# Stepwise changes to a minibinder against a putative NAD(P)H nitroreductase

The target is a putative NAD(P)H nitroreductase from Gammaproteobacteria.

Target sequence: MDALQLLLNRHSNPRLNEPAPAGEQLETIFKAGLRAPDHAGLTPWEFIVFEGEQRQLLGDILANATAAKGNDAEAIEGARKAPLRAPMVITVVAKVTEHDKVPRLEQELSAGCALLSMQMAAQALGFNGIWRTGWFAFDRGVHSELGLKEQDQIVGFLYLGTPQKDLRKVTEHEIAPFVRYFGQ

Starting binder sequence: MTAIERLLALFEKVKFMPAEEAAAIFQREFEEILADAEAGPDPEDDKSLLRDILKDFKNNMGDVYQVMGWFN

Predicted starting complex, target first:
């Protein structure tokens, strides 16, 4: 795929079927994530992969967090099923280190860039996905069950699979509202 | 307006509202959009998309901001 075509046509697709990316294609997706800009080379990333039946483990973690907030059975079961909507879910974590020169924001942005690069690589290979967050990404119970350190942050859940249908209809933005030439 | 155009306008209407108000308005008006689409000439692919968006909205406990991602 042409690189500019990929960048200009980047889009999410939440309608994801089997197969998940696998083998050399999945390796390419991870390698794309590892190209994220990374101040001081801290490598502030972890990709926790849930595929096949193991997606239920993530579902149980999300359900436990939902129950702990006092939600009803319907909300708990909705959370339990959420990871099953795609054949693969990657929890992307910023592994934050205290550093005199590299603030937390830059390490989190690096992990976010890794996530975006993995989604775009998946799209280039004929897969796609959607970057989800919500309150789960910030919940200390979810972090604890995933074995994350207190300073770590989930930057998102990347759902990946084979798109059921091409959903290229996206909102287009004019450039002018977002661009200012300083001093002009 | 097509059903998809109505949905995009509804997203614009609610995106800066408080979450509880946004969810209530979205649920009511989106269900109207879907009902009209089911009865009207919109493509079957669009009707299928709308049904899946409603399911996603309910599965996310009415978090309309998450379902806006379908068009991102």
């Amino acid at each position: 795929m042409d690189a500019l075509q990929l960048l200009l046509n980047r889009h999410s697709n939440p309608r994801l079927n089997e197969p998940a990316p696998a083998g050399e294609q999945l390796e390419t997706i991870f390698k794309a994530g590892l190209r994220a800009p990374d101040h001081a080379g801290l490598t502030p990333w972890e990709f926790i992969v849930f595929e096949g039946e193991q997606r239920q483990l993530l579902g149980d973690i999300l359900a436990n967090a939902t129950a702990a907030k006092g939600n009803d059975a319907e909300a708990i079961e909705g959370a339990r099923k959420a990871p099953l909507r795609a054949p693969m879910v990657i929890t992307v974590v910023a592994k934050v280190t205290e550093h005199d020169k590299v603030p937390r924001l830059e390490q989190e942005l690096s992990a976010g860039c890794a996530l975006l690069s993995m989604q775009m690589a998946a799209q280039a290979l004929g897969f796609n996905g959607i970057w989800r967050t919500g309150w789960f990404a910030f919940d200390r119970g979810v972090h604890s069950e995933l074995g994350l350190k207190e300073q770590d942050q989930i930057v998102g859940f990347l759902y990946l699979g084979t798109p059921q249908k091409d959903l290229r209809k996206v909102t287009e933005h004019e450039i002018a509202p977002f661009v200012r030439y300083f001093g002009q | 307006m097509t059903a998809i155009e109505r949905l995009l306008a509804l997203f614009e209407k609610v995106k800066f509202m408080p979450a509880e108000e946004a969810a209530a308005i979205f649920q009511r008006e989106f269900e109207e959009i879907l009902a009209d689409a089911e009865a009207g000439p919109d493509p079957e692919d669009d009707k299928s998309l709308l049904r899946d968006i409603l399911k996603d909205f309910k599965n996310n406990m009415g978090d309309v901001y998450q379902v806006m991602g379908w068009f991102n």

All structures and changes in binding described here are computed predictions, and none has been confirmed by measurement.

## Round 1: Gln66 to Glu

Gln66, in the binder's fourth helix, rests against target Arg132. With Glu here, the binder is predicted to bind about as well as before, and the starting design stays. Glu66 adds a salt bridge to Arg132 and hydrogen bonds to the backbone of target Thr133 and Gly134. The cost of stripping water from a carboxylate may offset these gains.

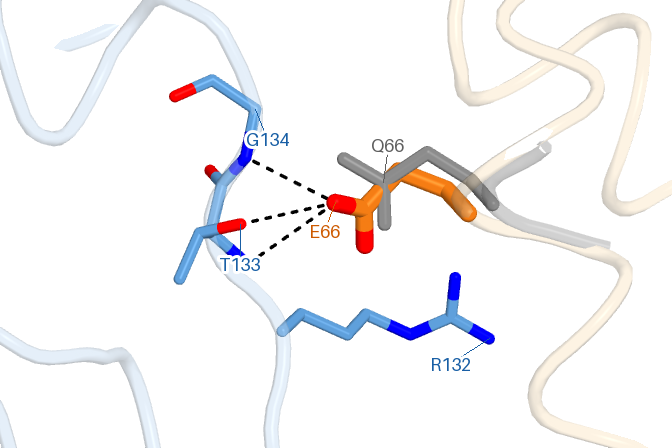
Gln66 to Glu beside target Arg132, Thr133 and Gly134, with the old side chain gray, the new one orange and the target residues blue. In every panel, a dashed line is a polar contact in that particular model; the text goes by what most predictions agree on, which may be fewer bonds.

## Round 2: Ile4 to Glu, Leu49 to Gln and Trp70 to Asn

Binder Ile4 (first helix) touches target Lys169, Leu49 (third helix) touches Arg15, and Trp70 (fourth helix) lies against Pro14, Arg15 and Leu167. Predicted binding falls relative to the best design so far, and the changes are dropped. The variant cannot be placed reliably on the target. Losing nonpolar surface is a plausible cause, though no single change can be blamed.

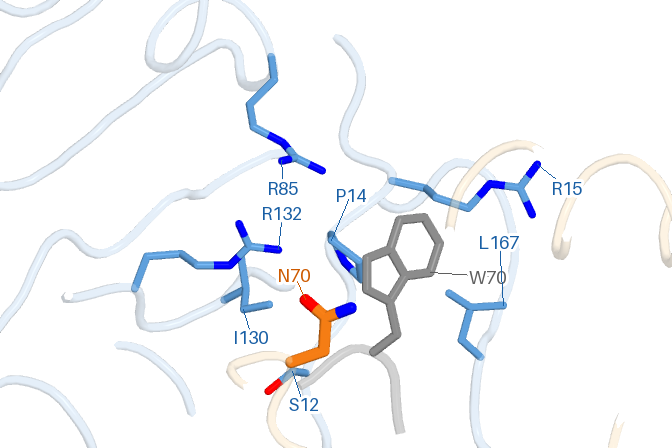
Trp70 to Asn, overlaid on the earlier design's pose, near target Pro14, Arg15 and Leu167.

## Round 3: Asp56 to Glu, Asn60 to Arg and Asn72 to Phe

In the binder's third helix, Asp56 forms salt bridges with target Arg85 and Arg132, which Asn60 only grazes. Asn72, the binder's C-terminal residue, hydrogen-bonds to target Arg10 and Ser12. The modelled variant is a much weaker binder and is discarded. Its position on the target is uncertain. Arg60 may repel the arginines, Glu56 may overreach, and Phe72 lacks a hydrogen-bonding side chain, but these effects cannot be separated.

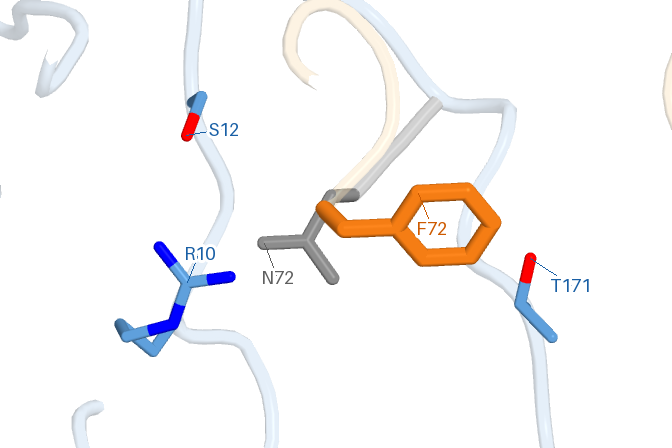
Asn72 to Phe near target Arg10, Ser12 and Thr171.

## Round 4: Asp52 to Asn

Asp52, in the binder's third helix, forms a salt bridge with target Arg15. With Asn, the binder ends up with weaker predicted binding, so Asp stays. No dependable binding mode emerges. Because Asn keeps roughly the same shape, the negative charge is probably what matters.

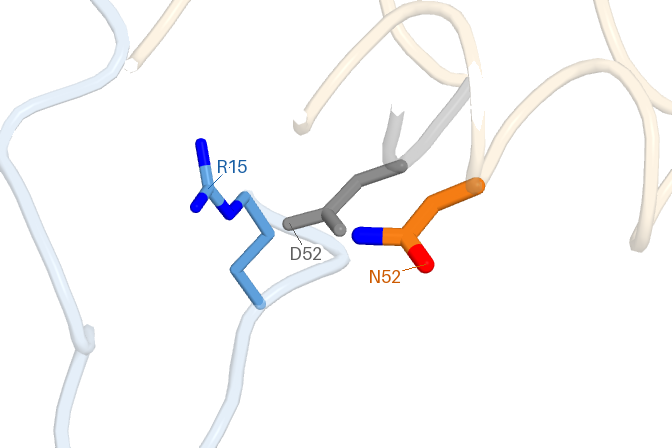
Asp52 to Asn beside target Arg15.

## Round 5: Gly69 to Ala

Gly69, in the binder's fourth helix, only brushes target Ser12 and Ile130. Computed binding is essentially level with the best design so far, and Ala is not adopted. The new methyl group meets Ile130 and binder Gln66 reaches target Gly134, while binder Phe71 loses its backbone hydrogen bond to target Thr171. These small shifts may cancel.

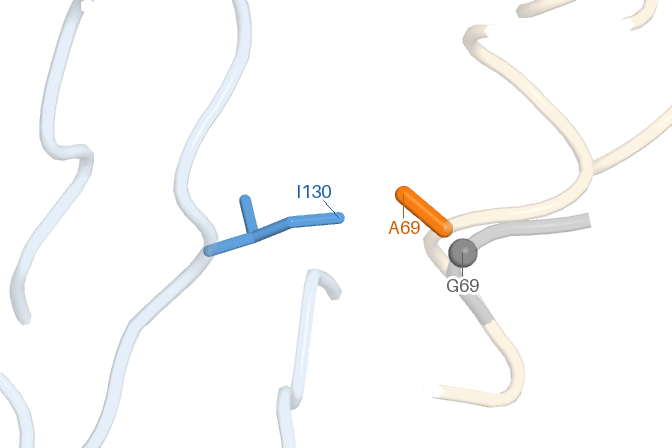
Gly69 to Ala beside target Ile130.

## Round 6: Asp52 to Glu, Asp56 to Tyr and Gln66 to Met

Binder Asp52 pairs with target Arg15, Asp56 pairs with Arg85 and Arg132, and Gln66 touches Arg132. The combination is expected to bind far more weakly and is set aside. The model finds no convincing placement. Tyr56 replaces a charge with bulk between arginines, a plausible liability, but the other changes may also contribute.

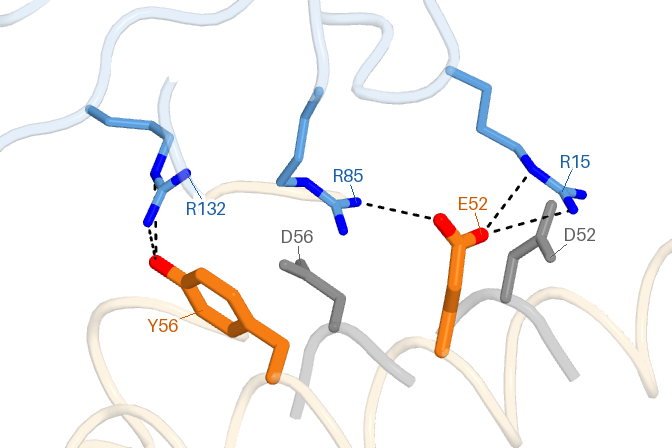
Asp56 to Tyr and Asp52 to Glu near target Arg15, Arg85 and Arg132.

## Round 7: Gln66 to Asp

Binder Gln66 still lies against target Arg132. Asp leaves predicted binding about where it was and is not kept. It forms a salt bridge with Arg132, while the backbone bond from binder Phe71 to target Thr171 disappears. As with Glu, adding a charge here seems insufficient by itself.

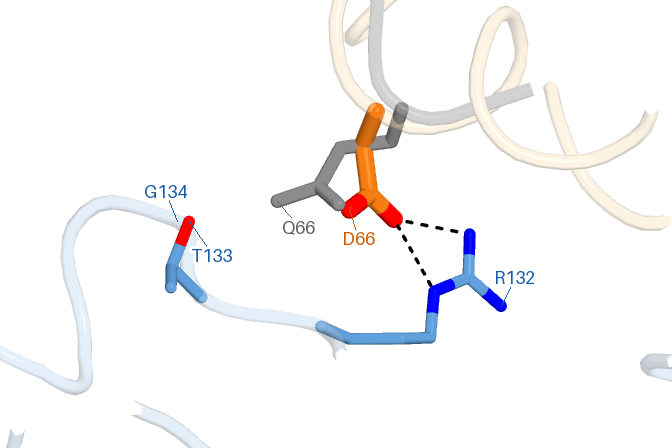
Gln66 to Asp near target Arg132, Thr133 and Gly134.

## Round 8: Ser48 to Asp

Ser48, in the binder's third helix, hydrogen-bonds to target Arg15. Predicted binding rises with Asp, and this variant becomes the best design so far. The hydrogen bond becomes a salt bridge, so binder Asp48 and Asp52, a helical turn apart, both engage Arg15. Asp52 also gains a salt bridge to target Arg85, binder Asn59 meets target Gly78, and binder Trp70 meets Arg85, although the Phe71 bond to target Thr171 is lost. The extra charge probably seats the helix better against this basic surface.

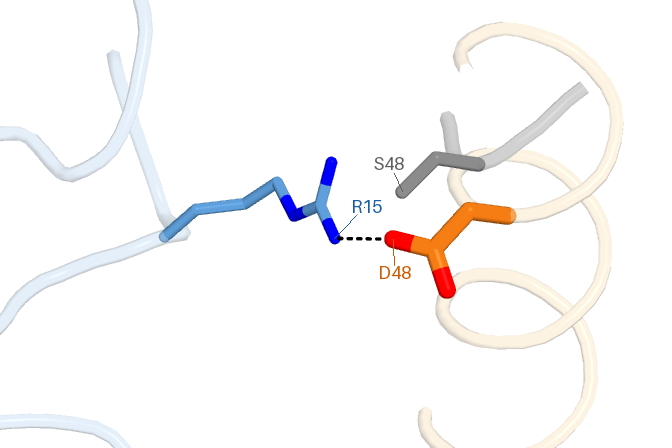
Ser48 to Asp beside target Arg15.

## Round 9: Met61 to Gly

Met61, in the loop between the binder's third and fourth helices, touches target Ala75 and Trp135. The Gly variant is computed to be a better binder and is carried forward. Gly61 has no persistent target contact, but binder Leu49 now touches target Leu167 and binder Asp52 nestles against target Arg15. A smaller, more flexible loop residue may let the neighbouring helices settle.

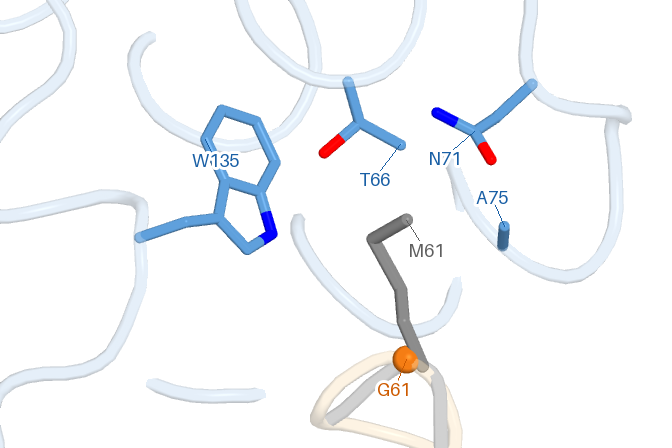
Met61 to Gly near target Thr66, Asn71, Ala75 and Trp135.

## Round 10: Asp52 to Tyr, Val67 to Glu and Gly69 to Lys

Binder Asp52 now bridges target Arg15 and Arg85. In the fourth helix, Val67 skims target Arg132, and Gly69 skims Ser12 and Ile130. With these changes, the binder ends up with far weaker predicted binding, and none is retained. It has no well-defined pose. Losing the Asp52 charge is a likely contributor, given round 4, but is not isolated here.

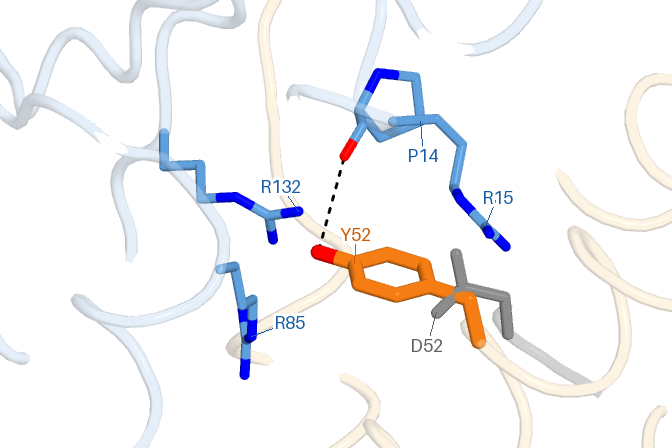
Asp52 to Tyr near target Pro14, Arg15, Arg85 and Arg132.

## Round 11: Gly69 to Lys

Binder Gly69, marginally in contact with target Ser12 and Ile130, is now changed alone. Modelled binding is flat against the best design so far, which stays. Lys69 lies along Ile130 and hydrogen-bonds to target Thr133, perhaps at the cost of immobilising a flexible side chain. Its tolerance suggests that the loss in round 10 involves the other changes.

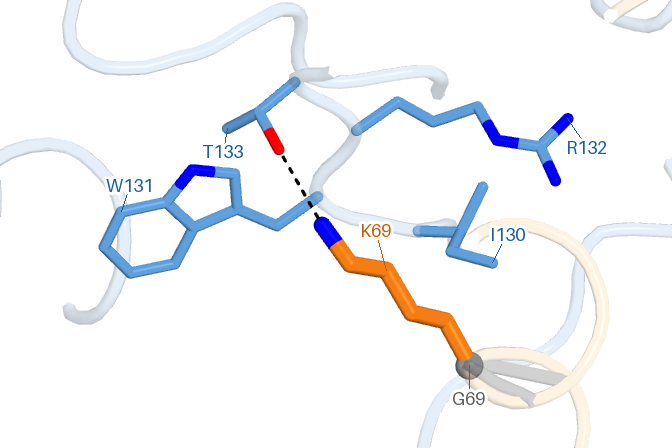
Gly69 to Lys near target Ile130, Trp131, Arg132 and Thr133.

## Round 12: Trp70 to Leu

Binder Trp70 contacts target Pro14, Arg15, Arg85 and Leu167. The Leu variant is predicted to be a much poorer binder and is rejected. It cannot be positioned with confidence. Hydrophobicity alone seems inadequate: the broad indole ring probably fills the site and suits the arginine side chains in a way Leu cannot. This fits round 2, which also removes the ring.

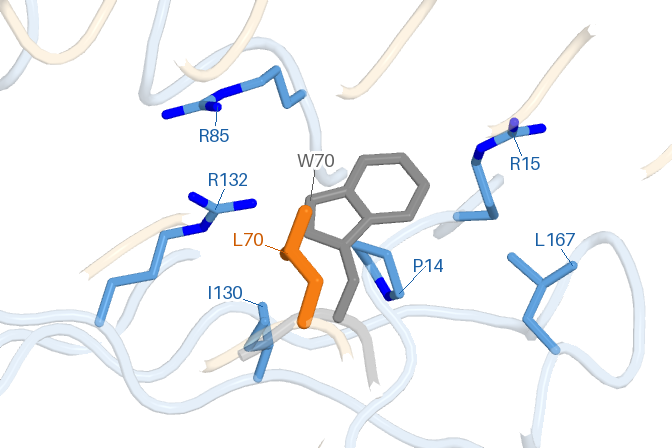
Trp70 to Leu among target Pro14, Arg15, Arg85 and Leu167.

## Round 13: Gly69 to Asp

Binder Gly69 again starts at the margin of target Ser12 and Ile130. With Asp, the binder is expected to bind much as before, and Gly remains. Asp69 is equally peripheral. Binder Gln66 gains a hydrogen bond to target Arg132, while binder Asp52 loses its close packing with target Arg15. Similar results for Ala, Lys and Asp suggest a permissive position.

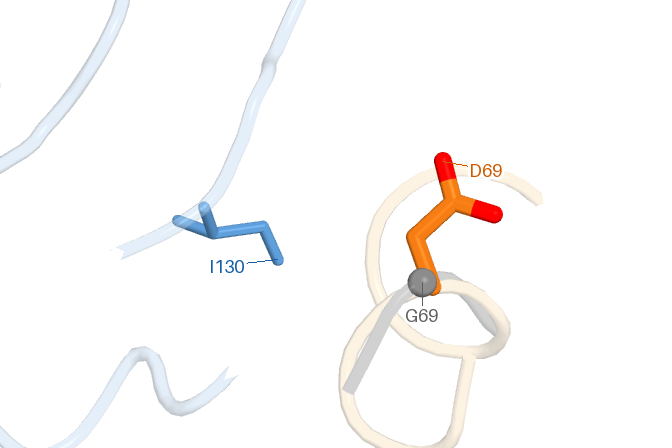
Gly69 to Asp beside target Ile130.

## Round 14: Asn72 to His

Binder Asn72 hydrogen-bonds through its backbone to target Arg10 and Ser12, and through its side chain to Arg10. Computed binding drops sharply against the best design so far, so Asn stays. His72 keeps only the backbone bond to Arg10. Binder Gln66 gains a hydrogen bond to target Thr133, but Leu49 parts from target Leu167, Asp52 loses its salt bridge to target Arg85, and Asp56 no longer packs against that arginine. The compact amide probably anchors the C-terminus in a way that supports the wider interface.

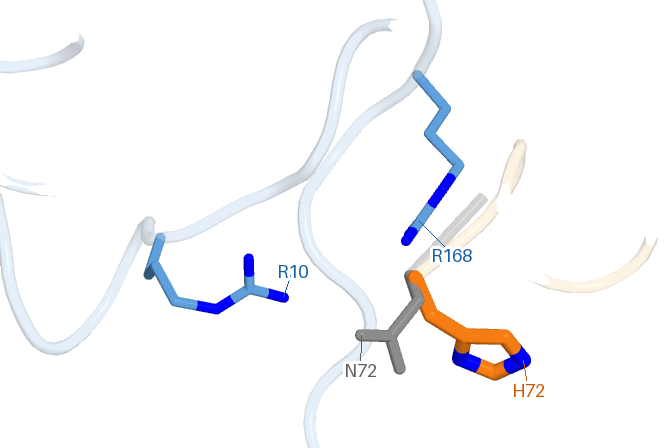
Asn72 to His near target Arg10 and Arg168.

## Round 15: Gly61 to Pro

Gly61, in the binder's loop, makes no lasting target contact. Pro gives a far weaker binder in the prediction and is not kept. It grazes target Ala75, and binder Gln66 gains contacts with target Arg132 and Thr133, while binder Asp52 loses its packing against target Arg15. These shifts do not explain so large a loss. Proline may restrict a loop that benefits from flexibility, consistent with round 9.

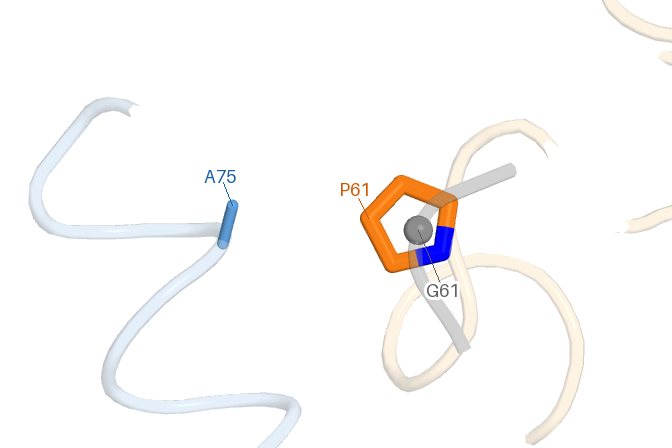
Gly61 to Pro beside target Ala75.

## Round 16: Gln27 to Glu, Gln66 to Glu and Gly69 to Lys

Gln27, in the binder's second helix, has no stable target contact. Binder Gln66 makes a backbone hydrogen bond with target Arg132, and Gly69 brushes Ser12 and Ile130. The binder ends up with stronger predicted binding, and all three changes are carried forward.

Glu66 keeps the backbone bond, adds a salt bridge to Arg132, hydrogen-bonds to target Thr133 and Gly134, and sits against Gly134. Lys69 lies on Ile130 and bonds to Thr133, and binder Phe71 now touches target Leu167. Glu27 remains without steady contact. Glu66 and Lys69 are each about neutral alone, the former in the starting design, so they may reinforce each other. Glu27 could also contribute through overall charge, and no single change can take the credit.

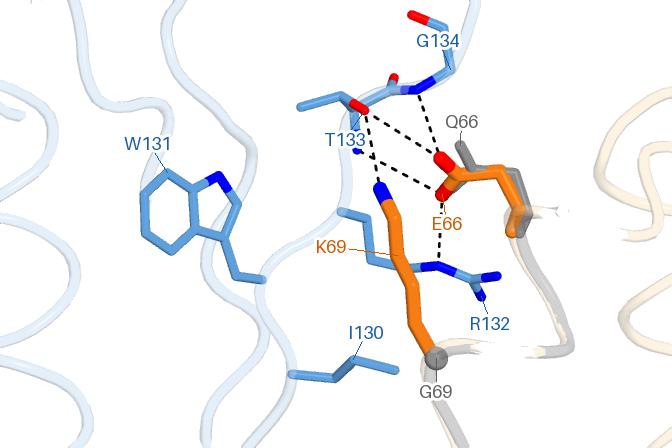
Gln66 to Glu and Gly69 to Lys near target Ile130, Trp131, Arg132, Thr133 and Gly134.

## Round 17: Asp45 to Asn

Asp45, in the binder's third helix, forms a salt bridge with target Lys165. Predicted binding holds about steady against the best design so far, and Asp is retained. Asn45 makes no consistent target contact. Unlike the Asp52 charge, this one appears dispensable, perhaps because it is more exposed to solvent.

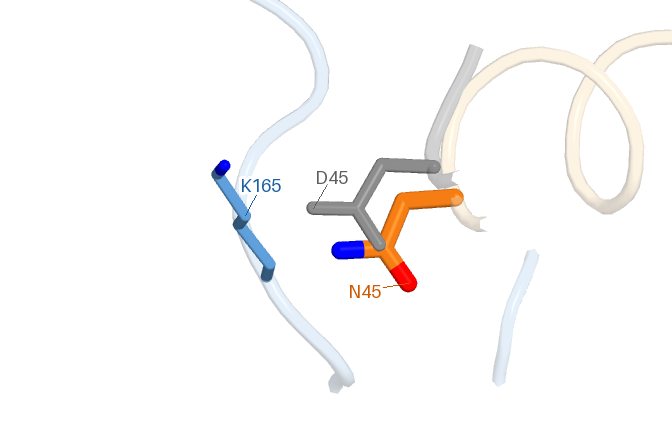
Asp45 to Asn beside target Lys165.

## The best design overall

The best design comes from round 16 and carries Gln27 to Glu, Ser48 to Asp, Met61 to Gly, Gln66 to Glu and Gly69 to Lys. It is predicted to bind far better than the starting design, with a confidently modelled interface.

Final binder sequence: MTAIERLLALFEKVKFMPAEEAAAIFEREFEEILADAEAGPDPEDDKDLLRDILKDFKNNGGDVYEVMKWFN

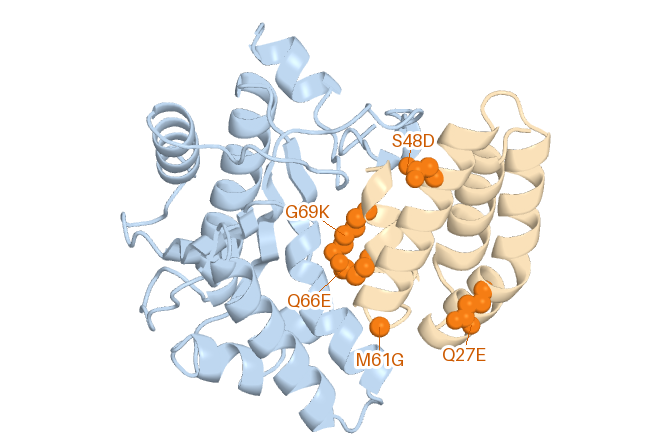
The whole final complex, with the target pale blue, the binder pale orange and the side chains that differ from the start as orange spheres.

## What this target wants from a binder

The predictions favor acidic side chains facing target Arg15, Arg85 and Arg132, supplied by binder Asp48, Asp52 and Asp56. Support is direct for positions 48 and 52, whereas Asp56 is changed only in combination. They also favor a large aromatic residue, Trp70, against target Pro14, Arg15, Arg85 and Leu167, with binder Leu49 and Phe71 adding nonpolar contact. Asn72 provides compact hydrogen bonding to target Arg10 and Ser12, and Gly is the preferred residue tried at loop position 61.

Binder Glu66 and Lys69 engage the target from Ile130 to Gly134, but are favored only together and alongside Glu27. Position 69 is otherwise tolerant, and the charge at 45 appears optional. The predictions argue against neutralising Asp52, shrinking Trp70, putting a ring at position 72 or stiffening the loop with Pro61. Added contacts alone do not reliably improve predicted binding.